# Reading an antibody interface on RsfS

The ribosomal silencing factor RsfS from Chloroflexota poses a mixed chemical problem. At the site considered here, a helix sets acidic and basic side chains beside aromatic rings, while nearby strands and loops mingle greasy and polar groups. An antibody must cover this surface while compensating for the water it strips away.

Target sequence: MNQDTPTAAIARRIVEILEEHKGEDILFLDVSEQVDFTDYFIIVSATSDRMIQALADAVQDKIRDEFKLHSKLQGVSGGGWTLIDLGDIVVHIFSPERREFYDLESLWKEAKTLLRIQ

Starting antibody Fv: VH: EVQLVQSGAEVKKPGESLKISCKGSGYTGTSGAFGWVRQMPGKGLEWMGIIFDDGSDTRYSPSFQGQVTISADKSITTAYLQWSSLKASDTAMYYCARSERGIPLAYWGQGTLVTVSS VL: DIVMTQTPLSSPVTLGQPASISCRSSQSDVALIFVARISWLQQRPGQPPRLLIYDASNRASGVPDRFSGSGAGTDFTLKISRVEAEDVGVYYCMQSEELPYTFGGGTKVEIK

The predicted pose of the binder on its target:
């Protein structure tokens, strides 16, 4: 058995789903030393509101089907940003413009980067 | 050096319309936003709303939803705050402020004093 | 909406002495970003607001190092290590964790 943690395996699967569904500029961070409420952040870009919704739906559906985990969607500032809350994993889906505007990556610059897919 | 220059003071009567402006300069890129802040005489600051540089996304504080219109003209980097029918209670200082690169309300205009009286 | 509560309302200070201003946010469990998206603004008499601190502890460009911000969770503090005459004004905390952005009620710093 060469699994790390169940949460890490789920997070890696989410990255695969995002890549398969044409998510761009995927960043996978271990934030467990920086924040108390979660372990992993995944940040991804999508080129339209429709694409943001499609990525969110794909992640929610597949993670529910494969792991029996339910998730909550939230919009932080309306169009251009959707958050998927899986408890120990938070997925941020941005338009490129809102990703630059909020610049969450500089806030978490001290977190470990586990993976980056351009 | 980012600069925000607002239109001059206004003296109006109840029922009149008004559109005030905020012209930005000294920045590059299209991933910022203009915000509007009200300060009633002798009172604190109240966030009114935000318009993103792409002009397609405008968000209002619930207290101001339906009370004002925020708009922008990207060709001249100018944001607007607009009333269709002023009330005496609209007498206040109105500031524009610009958010960029994960820093909210980083740059402020000089303010536009609006006085509404019979 | 997130409510920001500032104390004290007024802080009279002798020149050269420290000042400390507190801000409490009504929510710490909003999981959208970090609750540490807290800014501090200074408004000198007759002037527009000016950004001092963003993300709880980062000084904005041109802000003297006598200003420092700290805090986590729901409790945040702005400190002025040695108050100078130019520091007179009203100080506001603000959250930008979620829309609508909300301000604290302000703290007036004045020289006694």
């Amino acid at each position: 058995m060469n699994q790390d943690t169940p949460t890490a395996a789920i997070a890696r699967r989410i990255v695969e789903i995002l890549e398969e569904h044409k998510g761009e500029d995927i960043l996978f961070l271990d934030v467990s030393e920086q924040v108390d409420f979660t372990d992993y952040f995944i940040i991804v870009s999508a080129t339209s509101d429709r694409m943001i919704q499609a990525l969110a739906d794909a992640v929610q559906d597949k993670i529910r089907d494969e792991f029996k985990l339910h998730s909550k969607l939230q919009g932080v500032s309306g169009g251009g940003w959707t958050l998927i809350d899986l408890g120990d994993i938070v997925v941020h889906i941005f338009s490129p413009e809102r990703r630059e505007f909020y610049d969450l990556e500089s806030l978490w610059k001290e977190a470990k980067t586990l993976l980056r897919i351009q | 050096e980012v600069q925000l220059v607002q239109s001059g003071a206004e003296v109006k009567k109840p029922g009149e319309s008004l559109k005030i402006s905020c012209k930005g300069s000294g920045y590059t890129g299209t991933s910022g936003a203009f915000g509007w802040v009200r300060q009633m005489p002798g009172k604190g600051l109240e966030w009114m709303g935000i318009i993103f540089d792409d002009g397609s996304d405008t968000r209002y504080s619930p207290s101001f939803q339906g009370q004002v219109t925020i708009s922008a003209d990207k060709s001249i980097t100018t944001a607007y705050l607009q009333w269709s029918s002023l009330k005496a209670s609209d007498t206040a200082m109105y500031y524009c402020a610009r958010s960029e690169r994960g820093i909210p309300l980083a740059y402020w205009g000089q303010g536009t004093l609006v006085t509404v009286s019979s | 909406d997130i409510v920001m509560t500032q104390t004290p309302l007024s802080s009279p200070v002798t020149l050269g002495q420290p000042a400390s201003i507190s801000c409490r946010s009504s929510q710490s469990d909003v999981a959208l970003i970090f609750v540490a998206r807290i800014s501090w603004l200074q408004q000198r008499p007759g002037q527009p607001p000016r950004l001092l601190i963003y993300d709880a502890s980062n000084r904005a460009s041109g802000v003297p190092d006598r200003f420092s911000g700290s805090g986590a969770g729901t409790d945040f503090t702005l400190k002025i290590s040695r108050v100078e005459a130019e520091d007179v004004g009203v100080y506001y905390c603000m959250q930008s964790e979620e829309l609508p952005y909300t301000f604290g009620g302000g703290t007036k710093v004045e020289i006694k």

All structures and binding effects here come from computation and would need testing in the laboratory. Binder residues are marked HC (heavy chain) or LC (light chain), and unmarked residues belong to the target. Numbering is sequential along each chain and follows no antibody scheme. Each variant is compared with the parent sequence, the best design up to that point.

## The helical face and its surroundings

What happens when HC S99R and HC R101Y in CDR-H3 are combined with LC L32I in CDR-L1?

Prediction: A large loss, so the parent sequence stays. In the parent, HC S99 rests against F101, HC R101 forms a salt bridge with E100, and LC L32 grazes Q74 and L83. The variant cannot be placed reliably on the target. Crowding by the new arginine is plausible, but no single mutation can be blamed.

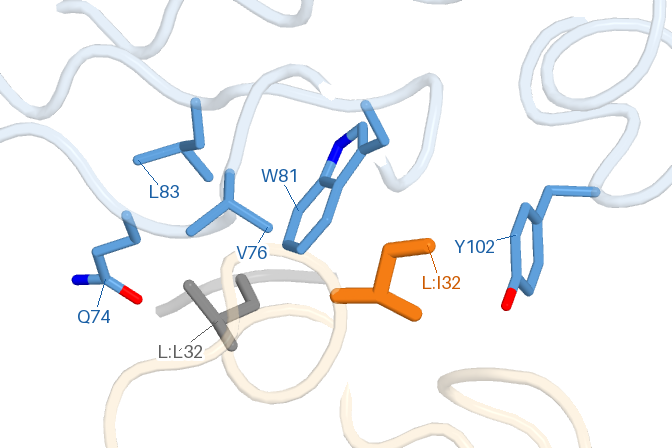
LC L32I near target Q74, V76, W81, L83 and Y102, with the old side chain gray, the new one orange and target residues blue. These views use one predicted model apiece and draw its polar contacts as dashes; the text follows the consensus of the predictions, so the two can differ.

How does HC G29F in CDR-H1 fare?

Prediction: It outperforms in silico and becomes the parent sequence. Glycine has no lasting contact with the target, whereas phenylalanine lies against E100. The ring probably adds buried surface along the nonpolar stem of that glutamate.

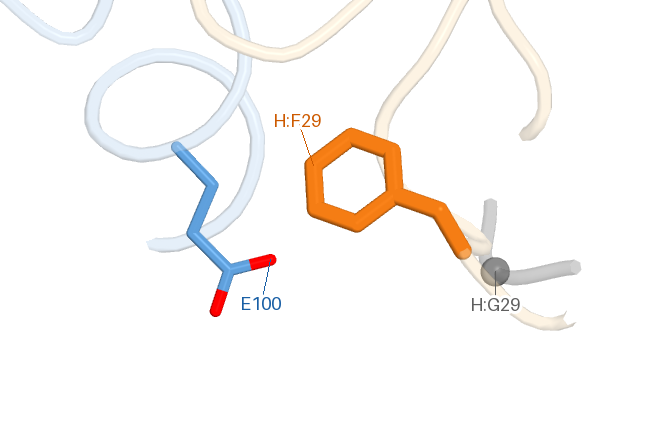
HC G29F beside target E100.

What follows from pairing HC S31K in CDR-H1 with HC R101N?

Prediction: Modelled binding is sharply reduced, and both are dropped. HC S31 touches E97 and hydrogen-bonds to E100, while HC R101 in this parent only skims E100, F101 and D103. No dependable complex emerges for the variant. Lysine may be too long to replace serine despite the nearby acids, though its effect is not isolated.

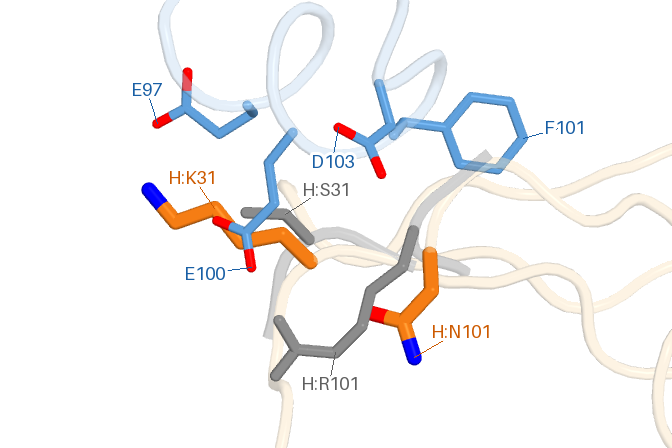
HC S31K and HC R101N with target E97, E100, F101 and D103.

What does the charge reversal HC D54R do in CDR-H2?

Prediction: It brings a large predicted loss and is discarded. The aspartate forms a salt bridge with R98, and arginine would turn that attraction into repulsion. This is an inference, since the variant's binding position is uncertain.

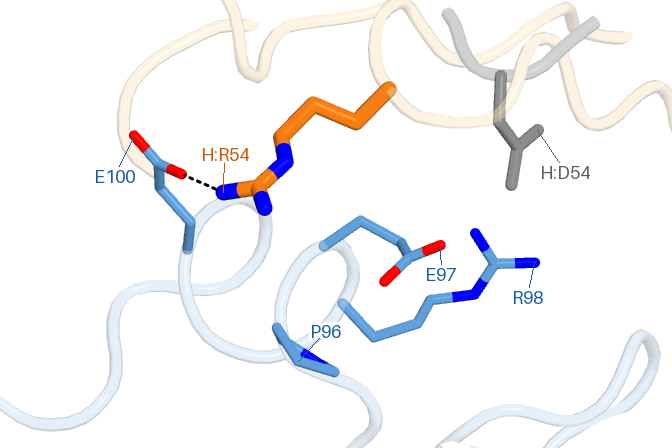
HC D54R among target P96, E97, R98 and E100.

How does HC F52M, also in CDR-H2, compare?

Prediction: It underperforms badly in silico, so phenylalanine stays. The ring lies against both R98 and F101, and with methionine the model finds no convincing arrangement. Hydrophobicity alone seems insufficient where a flat, rigid ring can meet an arginine and another aromatic.

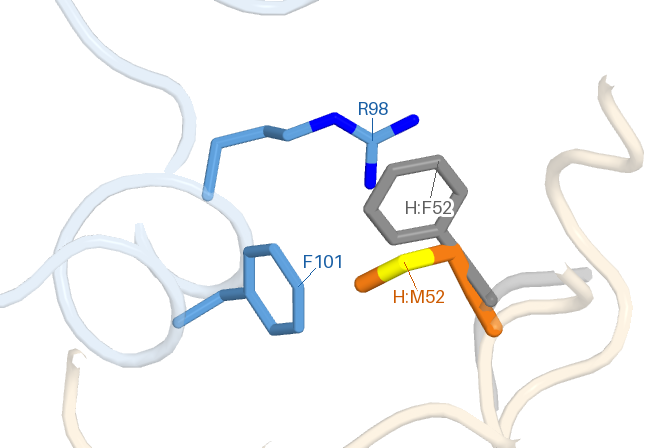
HC F52M next to target R98 and F101.

## The light-chain surface and neighboring CDR-H3

What is the effect of LC D55A in CDR-L2?

Prediction: Computed binding is essentially unchanged, and the parent sequence is kept. Either residue merely brushes L107, suggesting that this carboxylate contributes little. The HC D54 salt bridge to R98 and the LC R37 hydrogen bond to the Y102 backbone also disappear, so contacts alone do not explain the tie.

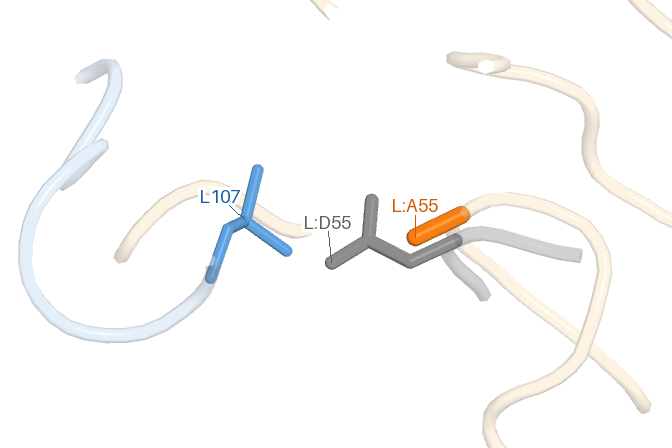
LC D55A beside target L107.

Where do HC R101F, LC D55T and the CDR-L3 mutation LC L99F leave the design?

Prediction: Expected binding is reduced, and none is retained. HC F101 makes the same faint contacts as arginine, and LC T55 settles against L107. LC F99 gives up leucine's contact with S77 and hardly reaches Y102. Elsewhere, HC D54 loses its salt bridge, and LC R37 trades its hydrogen bond to Y102 for packing. Both bonds also vanish with the neutral LC D55A, so the cause remains unclear.

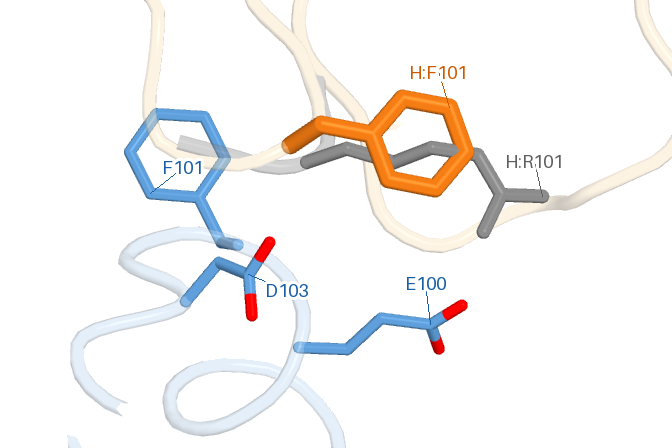
HC R101F with target E100, F101 and D103.

What results from HC E100D in CDR-H3 together with LC I33R and LC F34I in CDR-L1?

Prediction: A gain, and all three enter the parent sequence. Beforehand, LC I33 sits among F41, H92, L104 and W108. Arginine instead lies along F37, D85 and V90, forming a salt bridge with D85 and a hydrogen bond to the F37 backbone. LC I34 keeps the W81 contact, and HC D100 remains marginal to F101. HC F29 also gains contact with F101, and HC R101 with D103. The arginine's polar partners are an attractive explanation, but the credit belongs to the set.

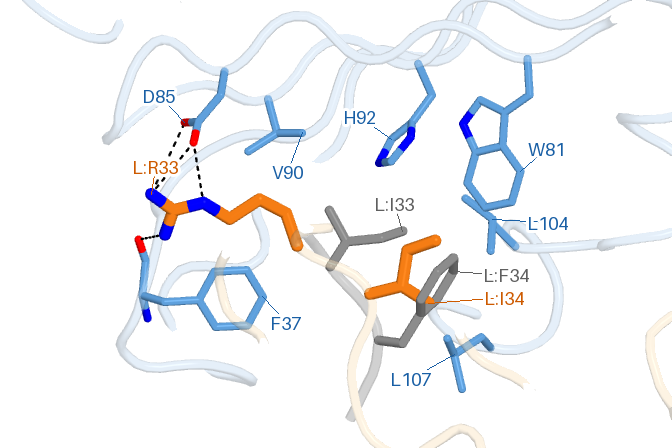
LC I33R and LC F34I amid target F37, W81, D85, V90, H92 and L104.

How do LC E97T and LC L99W perform together in CDR-L3?

Prediction: Modelled binding is improved, and both carry forward. Neither position has a stable target contact in this parent. LC T97 still has none, but LC W99 reaches V76 and F101 and hydrogen-bonds to Y102. An indole offers both a broad face and a donor, which may offset the F101 contacts lost by HC F29 and HC A33 and the approach of HC R59 to the like-charged R98.

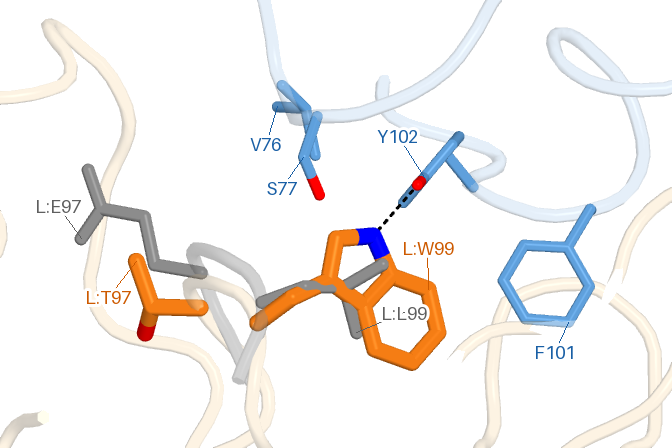
LC L99W and LC E97T with target V76, S77, F101 and Y102.

## Heavy-chain loops along the helix

What comes of combining HC F52V, HC D54N and HC R59G in CDR-H2?

Prediction: The variant falls far below the parent sequence in silico and is set aside. It removes the ring against R98 and F101, the charge paired with R98, and the arginine that hydrogen-bonds to the S77 backbone. No trustworthy complex remains. Any relief of repulsion between HC R59 and R98 appears too small to compensate.

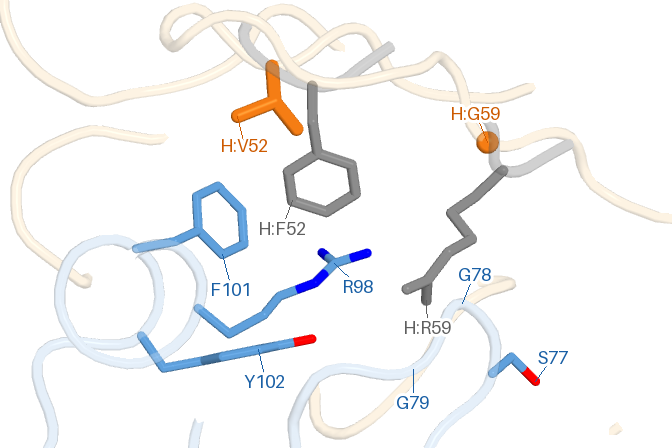
HC R59G and HC F52V near target S77, G78, G79, R98, F101 and Y102.

What does HC R101Y do on its own?

Prediction: It causes a large predicted loss, so arginine remains. HC R101 lies against E100 and D103, while tyrosine keeps only E100. LC W99 also loses F101 as HC A33 regains it. A positive charge probably suits these two acids even without a formal salt bridge.

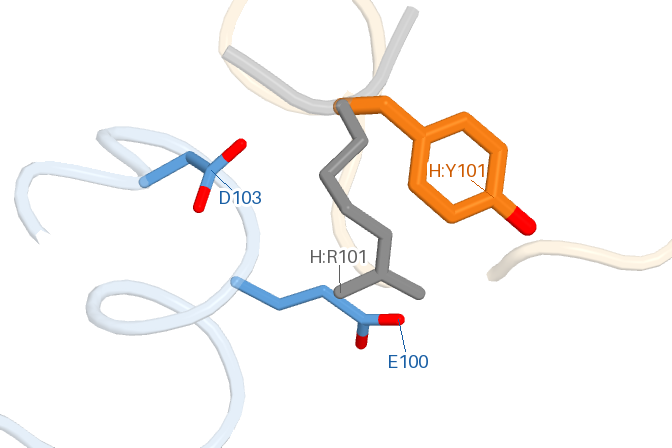
HC R101Y beside target E100 and D103.

## Across the strands, loops and helix

What happens with LC L32N, LC I34L and the reversion LC W99L?

Prediction: The trio outperforms in silico and becomes the parent sequence. LC N32 replaces glancing contacts with a backbone hydrogen bond to Q74. LC L34 keeps W81 and exchanges L104 for L83. LC L99 surrenders tryptophan's contacts but nestles against S77 with a backbone hydrogen bond. Elsewhere, LC D29 meets F37 and HC A33 meets F101. The loops may seat better overall, though this does not show that leucine alone beats tryptophan.

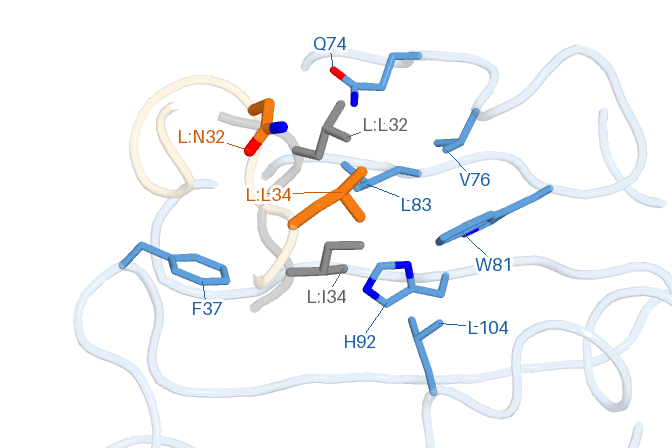
LC I34L and LC L32N among target F37, Q74, W81, L83 and L104.

How does a variant with HC D54K, HC S99G and the CDR-L1 mutation LC V35F fare?

Prediction: Computed binding is reduced, and the parent sequence stands. LC F35 extends valine's contacts with F37 and W108 to target V35, F41 and L107. HC K54 exchanges the R98 salt bridge for one with E100, while making a backbone hydrogen bond to R98. HC G99 loses F101, and LC N32 loses its bond to Q74. The added contacts apparently fail to repay these losses.

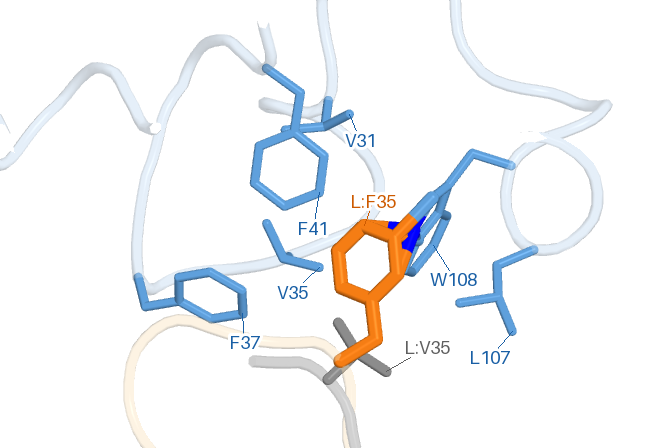
LC V35F with target V31, V35, F37, F41, L107 and W108.

What is expected of HC F29K, HC R101N and LC T97Q together?

Prediction: A large loss, and none is kept. In the parent, HC F29 covers E100 and F101, HC R101 meets D103, and LC T97 scarcely reaches W81. The variant has no well-defined binding position. Losing the ring and the arginine seems likelier to matter than the peripheral light-chain mutation, but their effects are not separated.

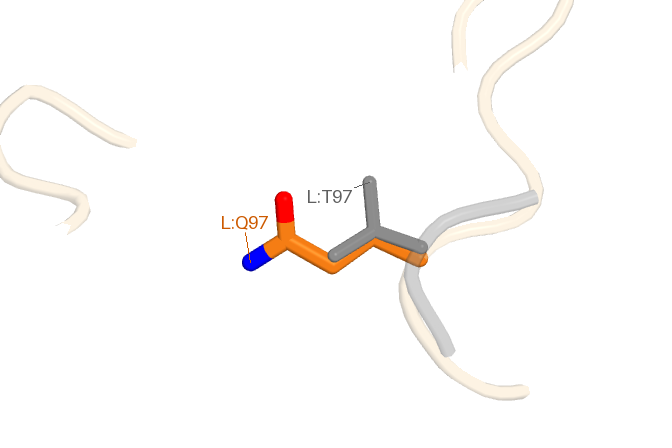
LC T97Q, with the variant overlaid on the parent's pose and no target residue near enough to draw.

What does HC F52E do?

Prediction: Modelled binding is greatly reduced, and the mutation is rejected. Glutamate might in principle pair with R98, but it removes the ring that contacts both R98 and F101, and no reliable complex forms in the model. As with methionine, the missing aromatic face is the likely problem.

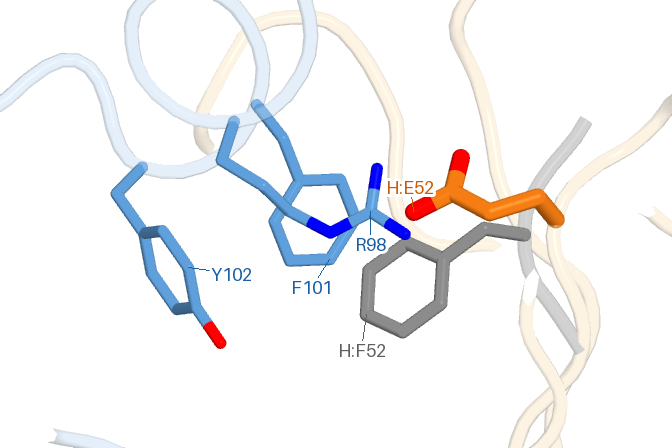
HC F52E overlaid on the parent's pose, near target R98, F101 and Y102.

What follows from HC D100E with the CDR-L1 mutations LC V30P and LC L34P?

Prediction: The variant underperforms by a wide margin in silico and is dropped. HC E100, like aspartate, only grazes F101. LC P30 loses a faint contact with F37, and LC P34 leaves W81 and L83 for F37 and F41. Neighboring LC D29 and LC N32 lose their contacts with F37 and Q74, suggesting that the prolines reshape the loop.

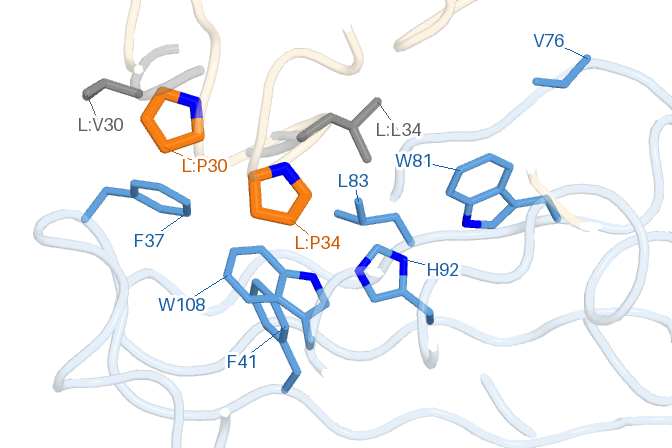
LC L34P and LC V30P amid target F37, F41, W81, L83 and W108.

How does LC D55I compare with the parent sequence?

Prediction: It gives a predicted loss, so aspartate stays. Both residues rest against L107. Elsewhere, LC V30 gains Q74 and V76, while LC D29 loses F37 and LC N32 loses its Q74 bond. Since alanine is tolerated in an earlier parent, branched bulk may matter more than lost charge, although the local contact does not explain the result.

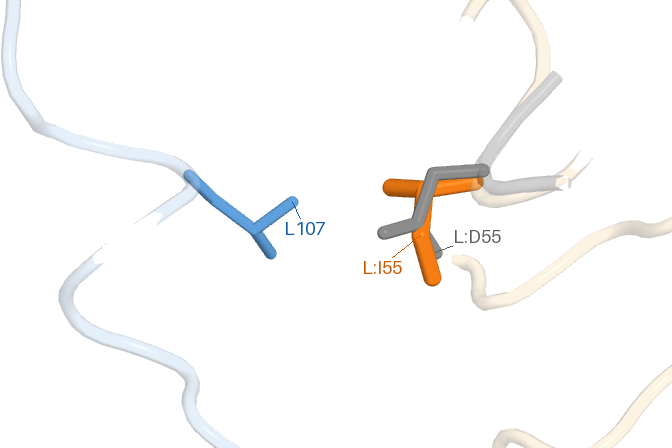
LC D55I next to target L107.

## The whole interface

The best design is the variant that introduces LC L32N, LC I34L and LC W99L. Relative to the start, it carries HC G29F, HC E100D, LC L32N, LC I33R, LC F34L and LC E97T. Its predicted binding is greatly improved, and its interface is modelled with confidence.

Final sequence: VH: EVQLVQSGAEVKKPGESLKISCKGSGYTFTSGAFGWVRQMPGKGLEWMGIIFDDGSDTRYSPSFQGQVTISADKSITTAYLQWSSLKASDTAMYYCARSDRGIPLAYWGQGTLVTVSS VL: DIVMTQTPLSSPVTLGQPASISCRSSQSDVANRLVARISWLQQRPGQPPRLLIYDASNRASGVPDRFSGSGAGTDFTLKISRVEAEDVGVYYCMQSTELPYTFGGGTKVEIK

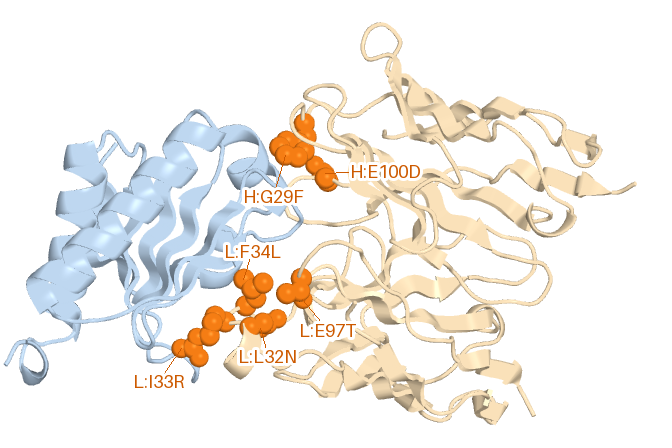
The final complex, with the target pale blue, the binder pale orange and side chains that differ from the start as orange spheres.

On the helix, the predictions favor aromatic rings at HC 52, against R98 and F101, and at HC 29, against E100 and F101. They also favor an acid at HC 54 for R98 and an arginine at HC 101 near E100 and D103. Single mutations support each of these preferences. Around them, HC D57 also pairs with R98, small residues at HC 31, HC 33 and HC 99 fit close to the helix, and HC G102 bonds to the F101 backbone.

On the strands and loops, the evidence comes from combined mutations. The favored set has an arginine at LC 33 reaching D85, an aliphatic side chain at LC 34 over W81 and L83, and backbone hydrogen bonds linking LC N32 to Q74 and LC L99 to S77.

The predictions argue against nonaromatic residues at HC 52, positive charge at HC 54, neutral replacements for HC R101 and branched bulk at LC 55. Prolines at LC 30 and LC 34 also look unfavorable, though they appear only in combination.